The target is an excisionase-family DNA-binding protein from an unclassified Frankia.

Target sequence: MAIPRLADAGPPPVLHSPEGGARQLGISRAQMFKLLATGEVASVKIGRLRRIPHGSLVAYVERLQTEQGAA

Starting nanobody binder, numbered sequentially like the target: QVQLQESGGGLVQAGGSLRLSCAVSGSKTGNLDFGWYRQAPGKQREFVASIESSGKTDYRDSVKGRFTISRDNAKNTVYLQMNSLKPEDTAVYYCNADDDDDSDDSDDQFYWGQGTQVTVSS

Structure prediction before any mutation:
Amino acid sequence: MAIPRLADAGPPPVLHSPEGGARQLGISRAQMFKLLATGEVASVKIGRLRRIPHGSLVAYVERLQTEQGAA
Amino acid sequence: QVQLQESGGGLVQAGGSLRLSCAVSGSKTGNLDFGWYRQAPGKQREFVASIESSGKTDYRDSVKGRFTISRDNAKNTVYLQMNSLKPEDTAVYYCNADDDDDSDDSDDQFYWGQGTQVTVSS
Repeated sequence: MAIPRLADAGPPPVLHSPEGGARQLGISRAQMFKLLATGEVASVKIGRLRRIPHGSLVAYVERLQTEQGAA
Repeated sequence: QVQLQESGGGLVQAGGSLRLSCAVSGSKTGNLDFGWYRQAPGKQREFVASIESSGKTDYRDSVKGRFTISRDNAKNTVYLQMNSLKPEDTAVYYCNADDDDDSDDSDDQFYWGQGTQVTVSS
């Protein structure tokens, strides 16, 4: 019998901080900033703050899956 | 506020060398990570090299052994030594600075220079 986890029961944030996005992908903060710098993970600004739409994280993973052999 | 200015680009024959410089001004450089990125026309910007405030470096696989990133904190300058240049290295090269503290203020985390053109003829 699986016990539901609270993190799995709630919706993901609409926008993530760069640090939060890195945790979602299981990568370092430094690696996340390289992805942001190249545009491989899309981001937006709210005022001076850079934020990562949740969909950008999903799209990045889907692109990796396509490129690495699901095709 | 950090400002970055690249220099040292130019036209070079394949097999040649260039050293790019990135002059850093305005803010503290000891807490910044630096990187070099490049973009050819019609292509996505790509990572070239990085140097963390700790001194740890990283390189794109295709430039390892040919390019060396370094920093001189006394001169507030970051360098990219590029040896054994190939035509595929042709691009505009951009210096980038990222604040490596745990702040969520991302505008202070990304600073870009204007770019310097590197052209490698075969």

All structures here are computed, and every effect on binding is a judgment drawn from the predicted interface rather than a measurement.

The starting binder is the first baseline for comparison. What happens with S50→W in its CDR2 and D99→W in its CDR3? S50 grazes the target's K34, and D99 makes a backbone hydrogen bond with the target's R29.

Result: The pair is predicted to be severely damaging and is dropped. The variant has no reliable placement on the target. Two bulky rings may be more than the interface can accommodate, but either mutation could be responsible.

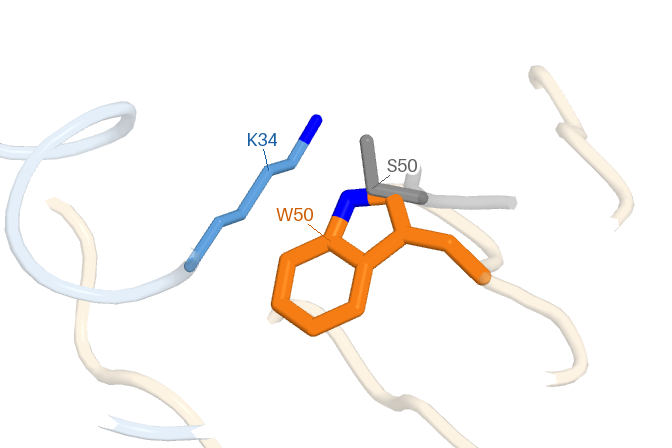
S50→W is shown near K34, with the old side chain in gray, the new one in orange and target residues in blue. Here and below, any dashes link polar atoms that lie close in one sampled model; a bond that most other predictions lack is treated as absent in the text.

How does the binder respond to D100→Q and D104→Q in CDR3? D100 brushes the target's R29, while D104 sits near a like charge, the target's E19.

Result: Both together are predicted to be tolerated, with no gain, so the baseline stays. Q100 still brushes R29, and Q104 has no lasting contact. The binder's D108 gains a salt bridge to the target's K45 and a backbone hydrogen bond to its R48, yet these changes bring no net benefit.

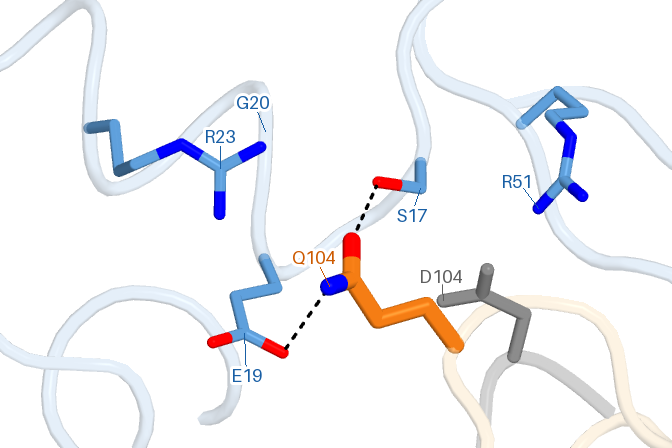
D104→Q is shown with the target's S17, E19, G20, R23 and R51.

What does D102→P do in CDR3, where the aspartate makes only glancing contact with the target's E19?

Result: The prediction is neutral, and the mutation is not kept. P102 has no persistent partner, while the binder's D108 settles against the target's R50 and its Q109 hydrogen-bonds to the target's K45. The loop seems able to rearrange without fitting any better.

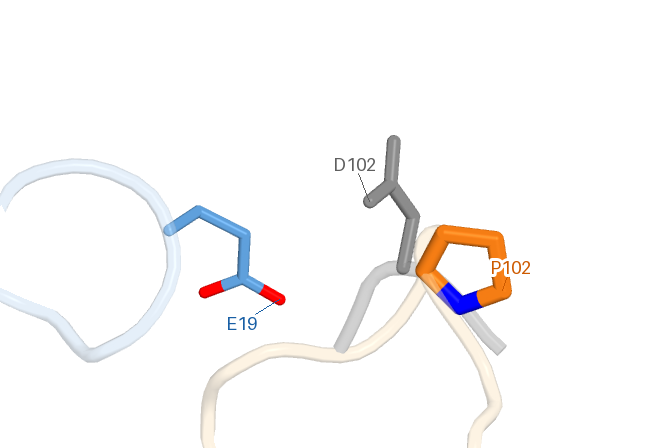
D102→P is shown with the target's E19.

The binder's D107, in CDR3, rests against R48 in a target loop. What follows from D107→Y?

Result: Tyrosine is predicted to be tolerated, and the baseline is unchanged. Y107 also rests against R48. Arginine can pair with either an acid or an aromatic ring, which may make this an even trade.

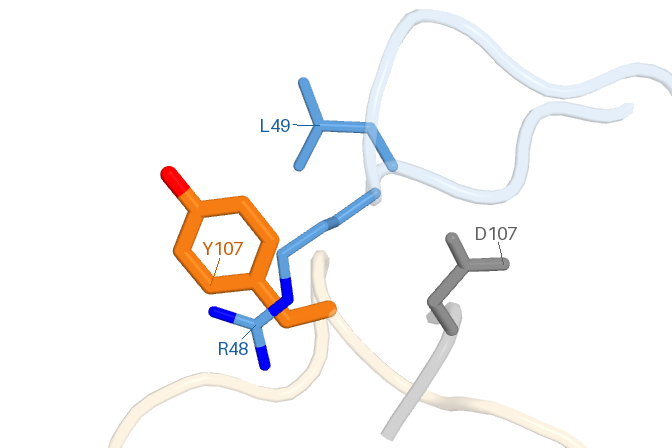
D107→Y is shown near the target's R48 and L49, with the old binder overlaid on the new pose.

What about D105→Y with S106→D? Both CDR3 residues skim L49 on a target strand, and S106 also skims the target's R48.

Result: This variant is predicted to be neutral and is set aside. Both new residues touch L49 lightly, Y105 also brushes the target's R51, and the binder's D108 leans on R48. Positions 105 and 106 probably remain too peripheral to matter much.

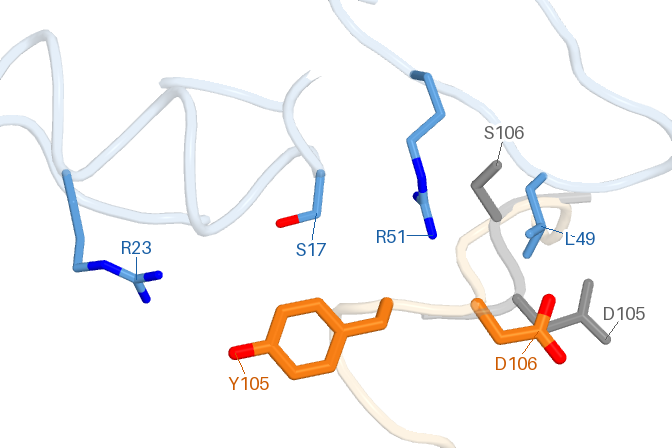
D105→Y and S106→D are shown with the target's S17, R23, L49 and R51, the old binder overlaid on the new pose.

How do S50→N and D108→L fare together? The binder's S50 lies at the edge of the target's K34, and D108, in CDR3, just reaches the target's R48.

Result: The combination is predicted to be damaging and is discarded. No dependable pose emerges. Both variants that enlarge S50 share this problem, suggesting limited room, but each carries a second mutation. Losing an acid near the target's arginines could also matter here.

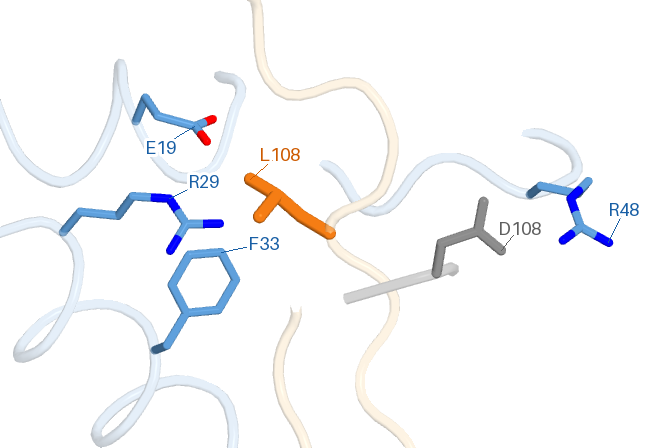
D108→L is shown with the target's E19, R29, F33 and R48, the variant overlaid on the baseline pose.

What is the effect of D105→G, which removes a binder side chain that only grazes the target's L49?

Result: Glycine is predicted to be tolerated, leaving the baseline as it is. G105 brushes the target's P18 and R50, and the binder's D108 takes over from D107 against the target's R48. With aspartate, tyrosine and glycine all accepted, this side chain appears to contribute little.

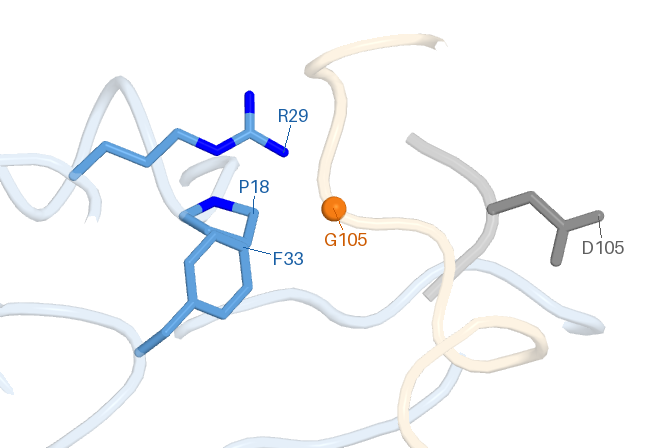
D105→G is shown with the target's P18, R29 and F33, the old binder overlaid on the new pose.

Where does combining D100→W with D107→Y lead? The binder's D100 has slight contact with the target's R29, and D107 lies against the target's R48.

Result: No appreciable change is predicted, and neither mutation is retained. W100 now presses against R29, and Y107 against R48. These arginines are probably exposed and mobile, so covering them may earn little.

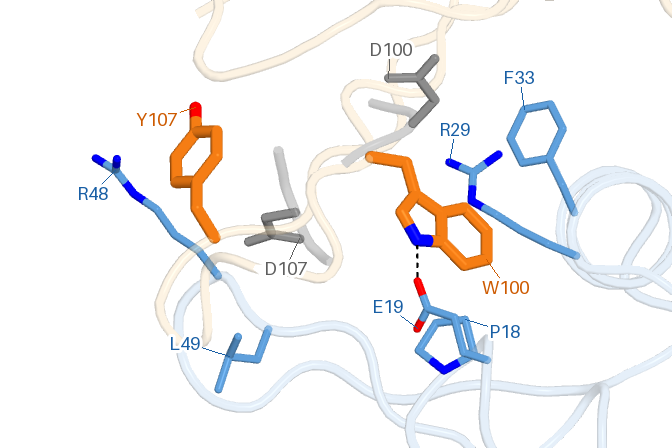
D100→W and D107→Y are shown with target residues including R29, F33 and R48, the old binder overlaid on the new pose.

The binder's D98, in CDR3, forms a salt bridge with R29 and lies against F33, both on a target helix. What comes of D98→Y?

Result: The mutation is predicted to be advantageous, and this variant becomes the baseline. Y98 keeps the F33 contact and gives up the salt bridge, while the binder's D107 no longer nestles against the target's R48. An aromatic ring is probably a better neighbor for phenylalanine than a charged group that prefers water.

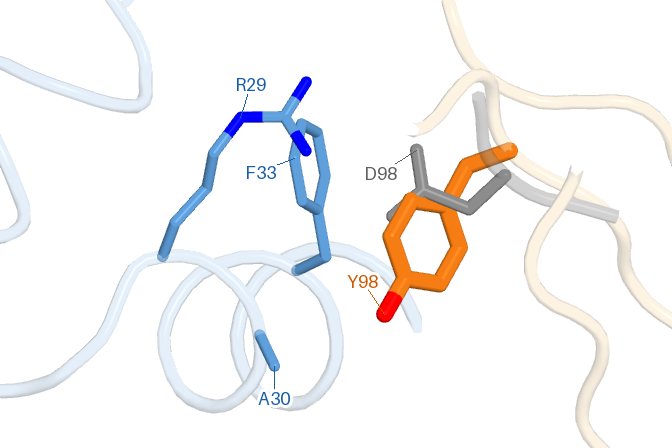
D98→Y is shown with the target's R29, A30 and F33.

In this baseline, the binder's D107 does form a salt bridge with the target's R48. What does D107→E change?

Result: The longer acid is predicted to be tolerated but is not adopted. E107 preserves the salt bridge and adds close contact with R48. The flexible arginine can presumably accommodate either length.

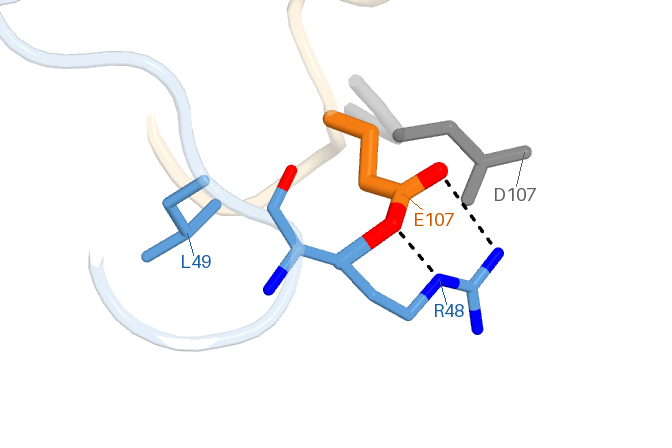
D107→E is shown with the target's R48 and L49.

How does E52→W play out in CDR2, where the glutamate just reaches A30 on the target helix?

Result: A severely damaging effect is predicted, so E52 stays. The variant finds no convincing position on the target. Tryptophan may crowd the helix or disturb CDR2, although the faint original contact does not explain so large an effect.

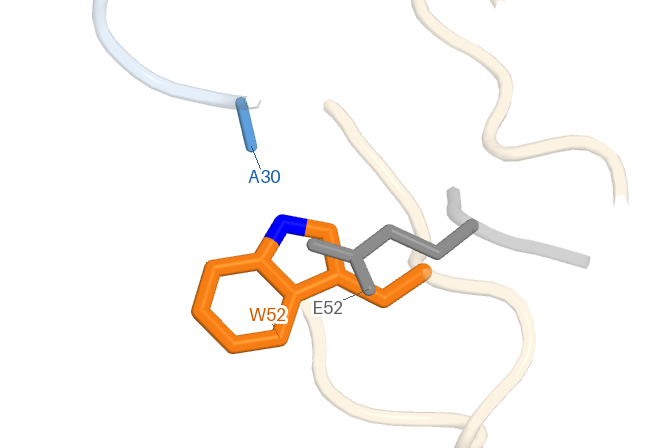
E52→W is shown with the target's A30.

What happens with Y98→G, given that the binder's tyrosine sits against the target's F33?

Result: The mutation is predicted to be damaging, and tyrosine is retained. G98 makes no sustained contact with the target. This suggests that the ring itself contributes, and that the earlier gain came from more than removing an acid.

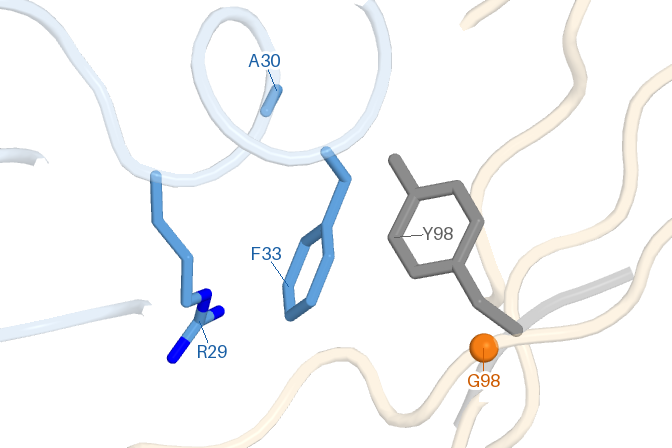
Y98→G is shown with the target's R29, A30 and F33.

What do D107→Y and F110→M do together in CDR3? D107 is salt-bridged to the target's R48, and F110 lies across the target's F33, L36, A37 and R50.

Result: This pair is predicted to be advantageous, and both enter the baseline. Y107 rests on R48 without the salt bridge, M110 touches the same residues as F110, and the binder's D102 now sits near the like charge of the target's E19. Flexible methionine may fit the largely nonpolar patch better. However, it is never tested alone, and Y107 was neutral only before Y98 was present, so neither can take sole credit.

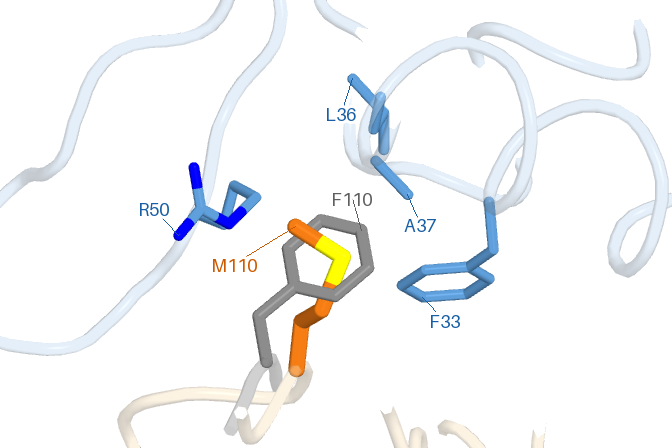
F110→M is shown with the target's F33, L36, A37 and R50.

The binder's Y98 now contacts both A30 and F33 of the target. How does Y98→P compare?

Result: Proline is predicted to be highly damaging and is rejected. P98 reaches F33 but not A30, and the binder's D108 gains a backbone hydrogen bond to the target's R50. Proline covers less surface and restricts the backbone, which may distort the base of CDR3.

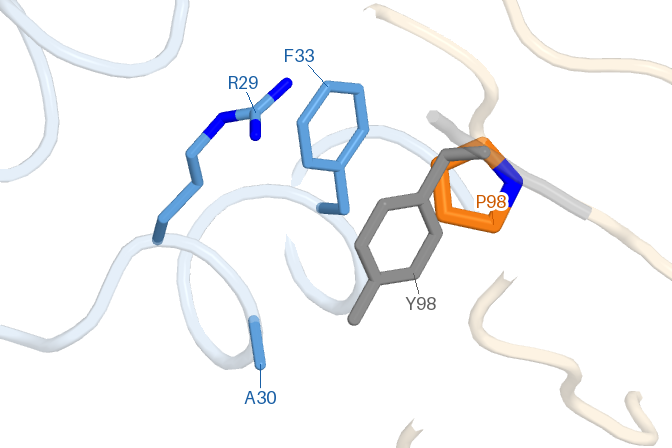
Y98→P is shown with the target's R29, A30 and F33.

What is the consequence of D58→Y in CDR2, where the aspartate forms a salt bridge with the target's K34?

Result: The baseline stands, as this mutation is predicted to be severely damaging. Y58 has no stable contact with the target. The charge pair is probably an important anchor, and unlike at position 98, tyrosine finds no nonpolar partner in exchange.

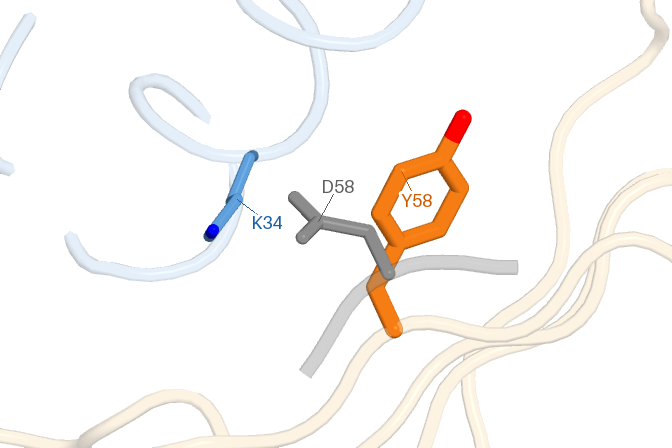
D58→Y is shown with the target's K34.

How does D102→P behave in the present baseline, where the binder's D102 lies directly against the target's negatively charged E19?

Result: Here it is predicted to be advantageous, and it joins the baseline. P102 has no lasting target contact. Instead, the binder's Y107 settles against the target's R29 and makes a backbone hydrogen bond with it, while the binder's D108 bonds backbone to backbone with the target's R50. Proline probably relieves repulsion and shapes the loop. Its earlier neutrality, when D102 only glanced E19, suggests that its value depends on the rest of CDR3.

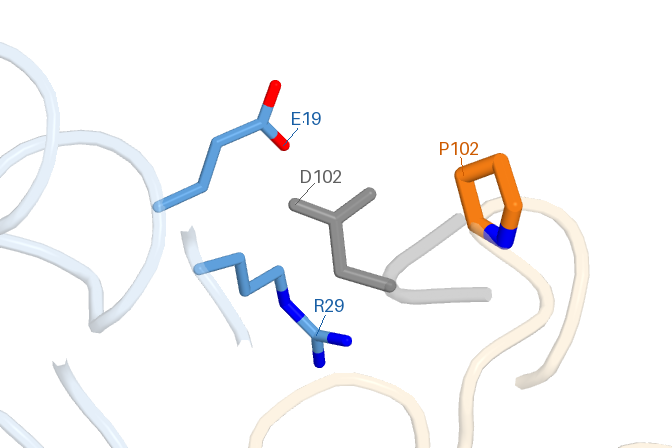
D102→P is shown with the target's E19 and R29.

What follows from D100→Q with D108→M? The binder's D100 brushes the target's R29. D108 touches the target's P18, shares a backbone hydrogen bond with R50 and forms a salt bridge with R51.

Result: The pair is predicted to be strongly damaging and is not kept. The pose shifts: Q100 meets the target's F33, and M108 lies against P18, F33 and R50 without the aspartate's polar bonds. Despite some new contacts, the binder's D99 and Y107 lose their backbone hydrogen bonds to R29, and its Y98 leaves the target's A30. Losing D108 is a plausible cause, since Q100 was tolerated earlier, though in a different background.

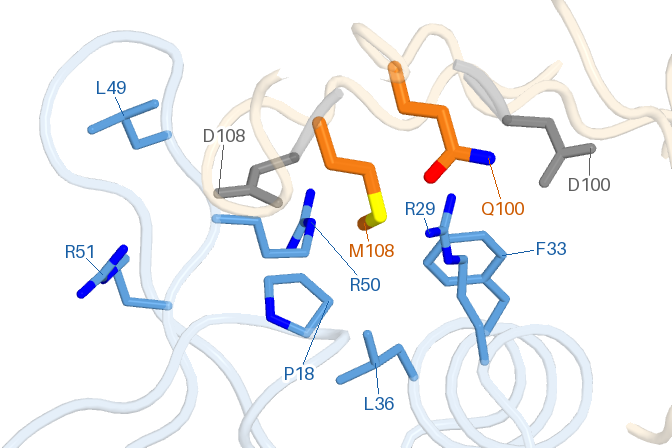
D100→Q and D108→M are shown with target residues including P18, R29, F33, R50 and R51.

How do N96→F and Y98→R affect the base of CDR3? N96 grazes the target's A37, while Y98 covers the target's A30 and F33.

Result: Together they are predicted to be damaging, and both are dropped. F96 contacts F33 and A37. R98 still reaches A30 and F33 but brings a positive charge near the target's R29, and the binder's D108 loses its backbone bond to the target's R50. Repulsion is a likely contributor, although crowding by F96 cannot be excluded.

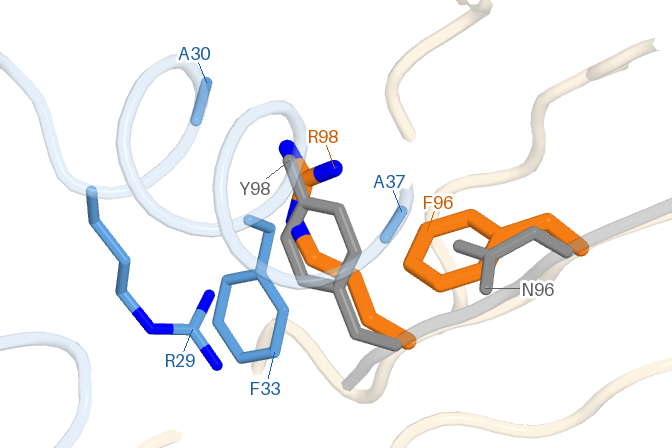
N96→F and Y98→R are shown with the target's R29, A30, F33 and A37.

What happens with D108→W and Q109→D? The binder's D108 engages the target's P18, R50 backbone and R51, and Q109 leans on the target's R48.

Result: This variant is predicted to be damaging, so the baseline holds. D109 forms a salt bridge with the target's K45, but W108 merely skims R48. The binder's Y107 loses the target's R29, and its Y98 loses the target's A30. The new charge pair apparently cannot replace the network around D108, though the two mutations are not separated.

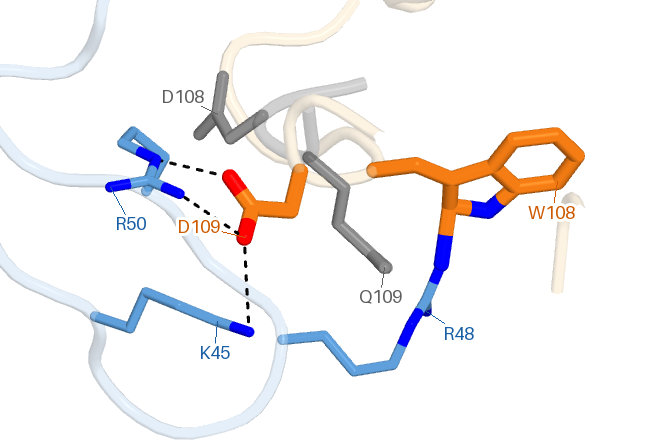
D108→W and Q109→D are shown with the target's K45, R48 and R50, the old binder overlaid on the new pose.

The best design overall carries D98→Y, D102→P, D107→Y and F110→M. It is predicted to bind far better than the starting nanobody, with a confidently modelled interface.

Final sequence: QVQLQESGGGLVQAGGSLRLSCAVSGSKTGNLDFGWYRQAPGKQREFVASIESSGKTDYRDSVKGRFTISRDNAKNTVYLQMNSLKPEDTAVYYCNAYDDDPSDDSYDQMYWGQGTQVTVSS

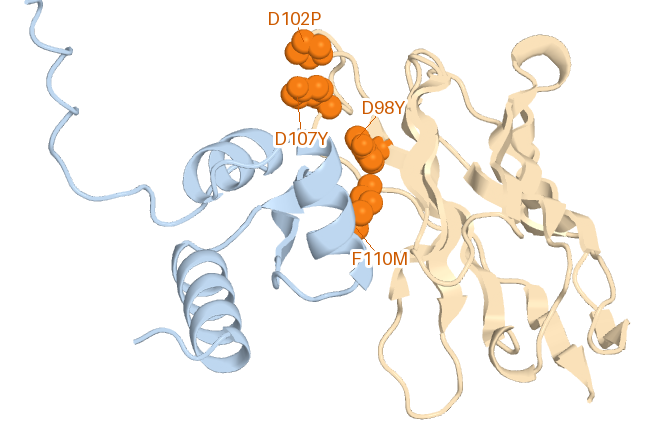
The final complex is shown with the target in pale blue, the binder in pale orange and side chains that differ from the start as orange spheres.

The predictions favor nonpolar cover for the target's helical face at A30, F33, L36 and A37. On the binder, this means an aromatic residue at 98, where tyrosine outperforms aspartate, glycine and proline, and a hydrophobic one at 110, with methionine favored in company with Y107. The binder's framework residues Y37 and W112 also contact the target's A37, and its F47 lies against the target's K34, though none of these is varied.

Around that patch, the predictions favor well-placed acids and hydrogen bonds. The binder's D58 pairs with the target's K34, and its D108 pairs with the target's R51 while bonding to the R50 backbone. The binder's D99 and Y107 hold the target's R29, and Y107 also hydrogen-bonds to the target's E19. Proline at binder position 102 appears to support this arrangement, whereas 104 to 106 seem permissive in the starting background.

The predictions argue against tryptophan at binder position 52, tyrosine at 58, and an acid at 102 once it presses against the target's E19. More tentatively, because the evidence comes from paired mutations, they discourage enlarging the binder's S50, replacing its D108 with a hydrophobic residue, or placing a positive charge at 98 beside the target's R29.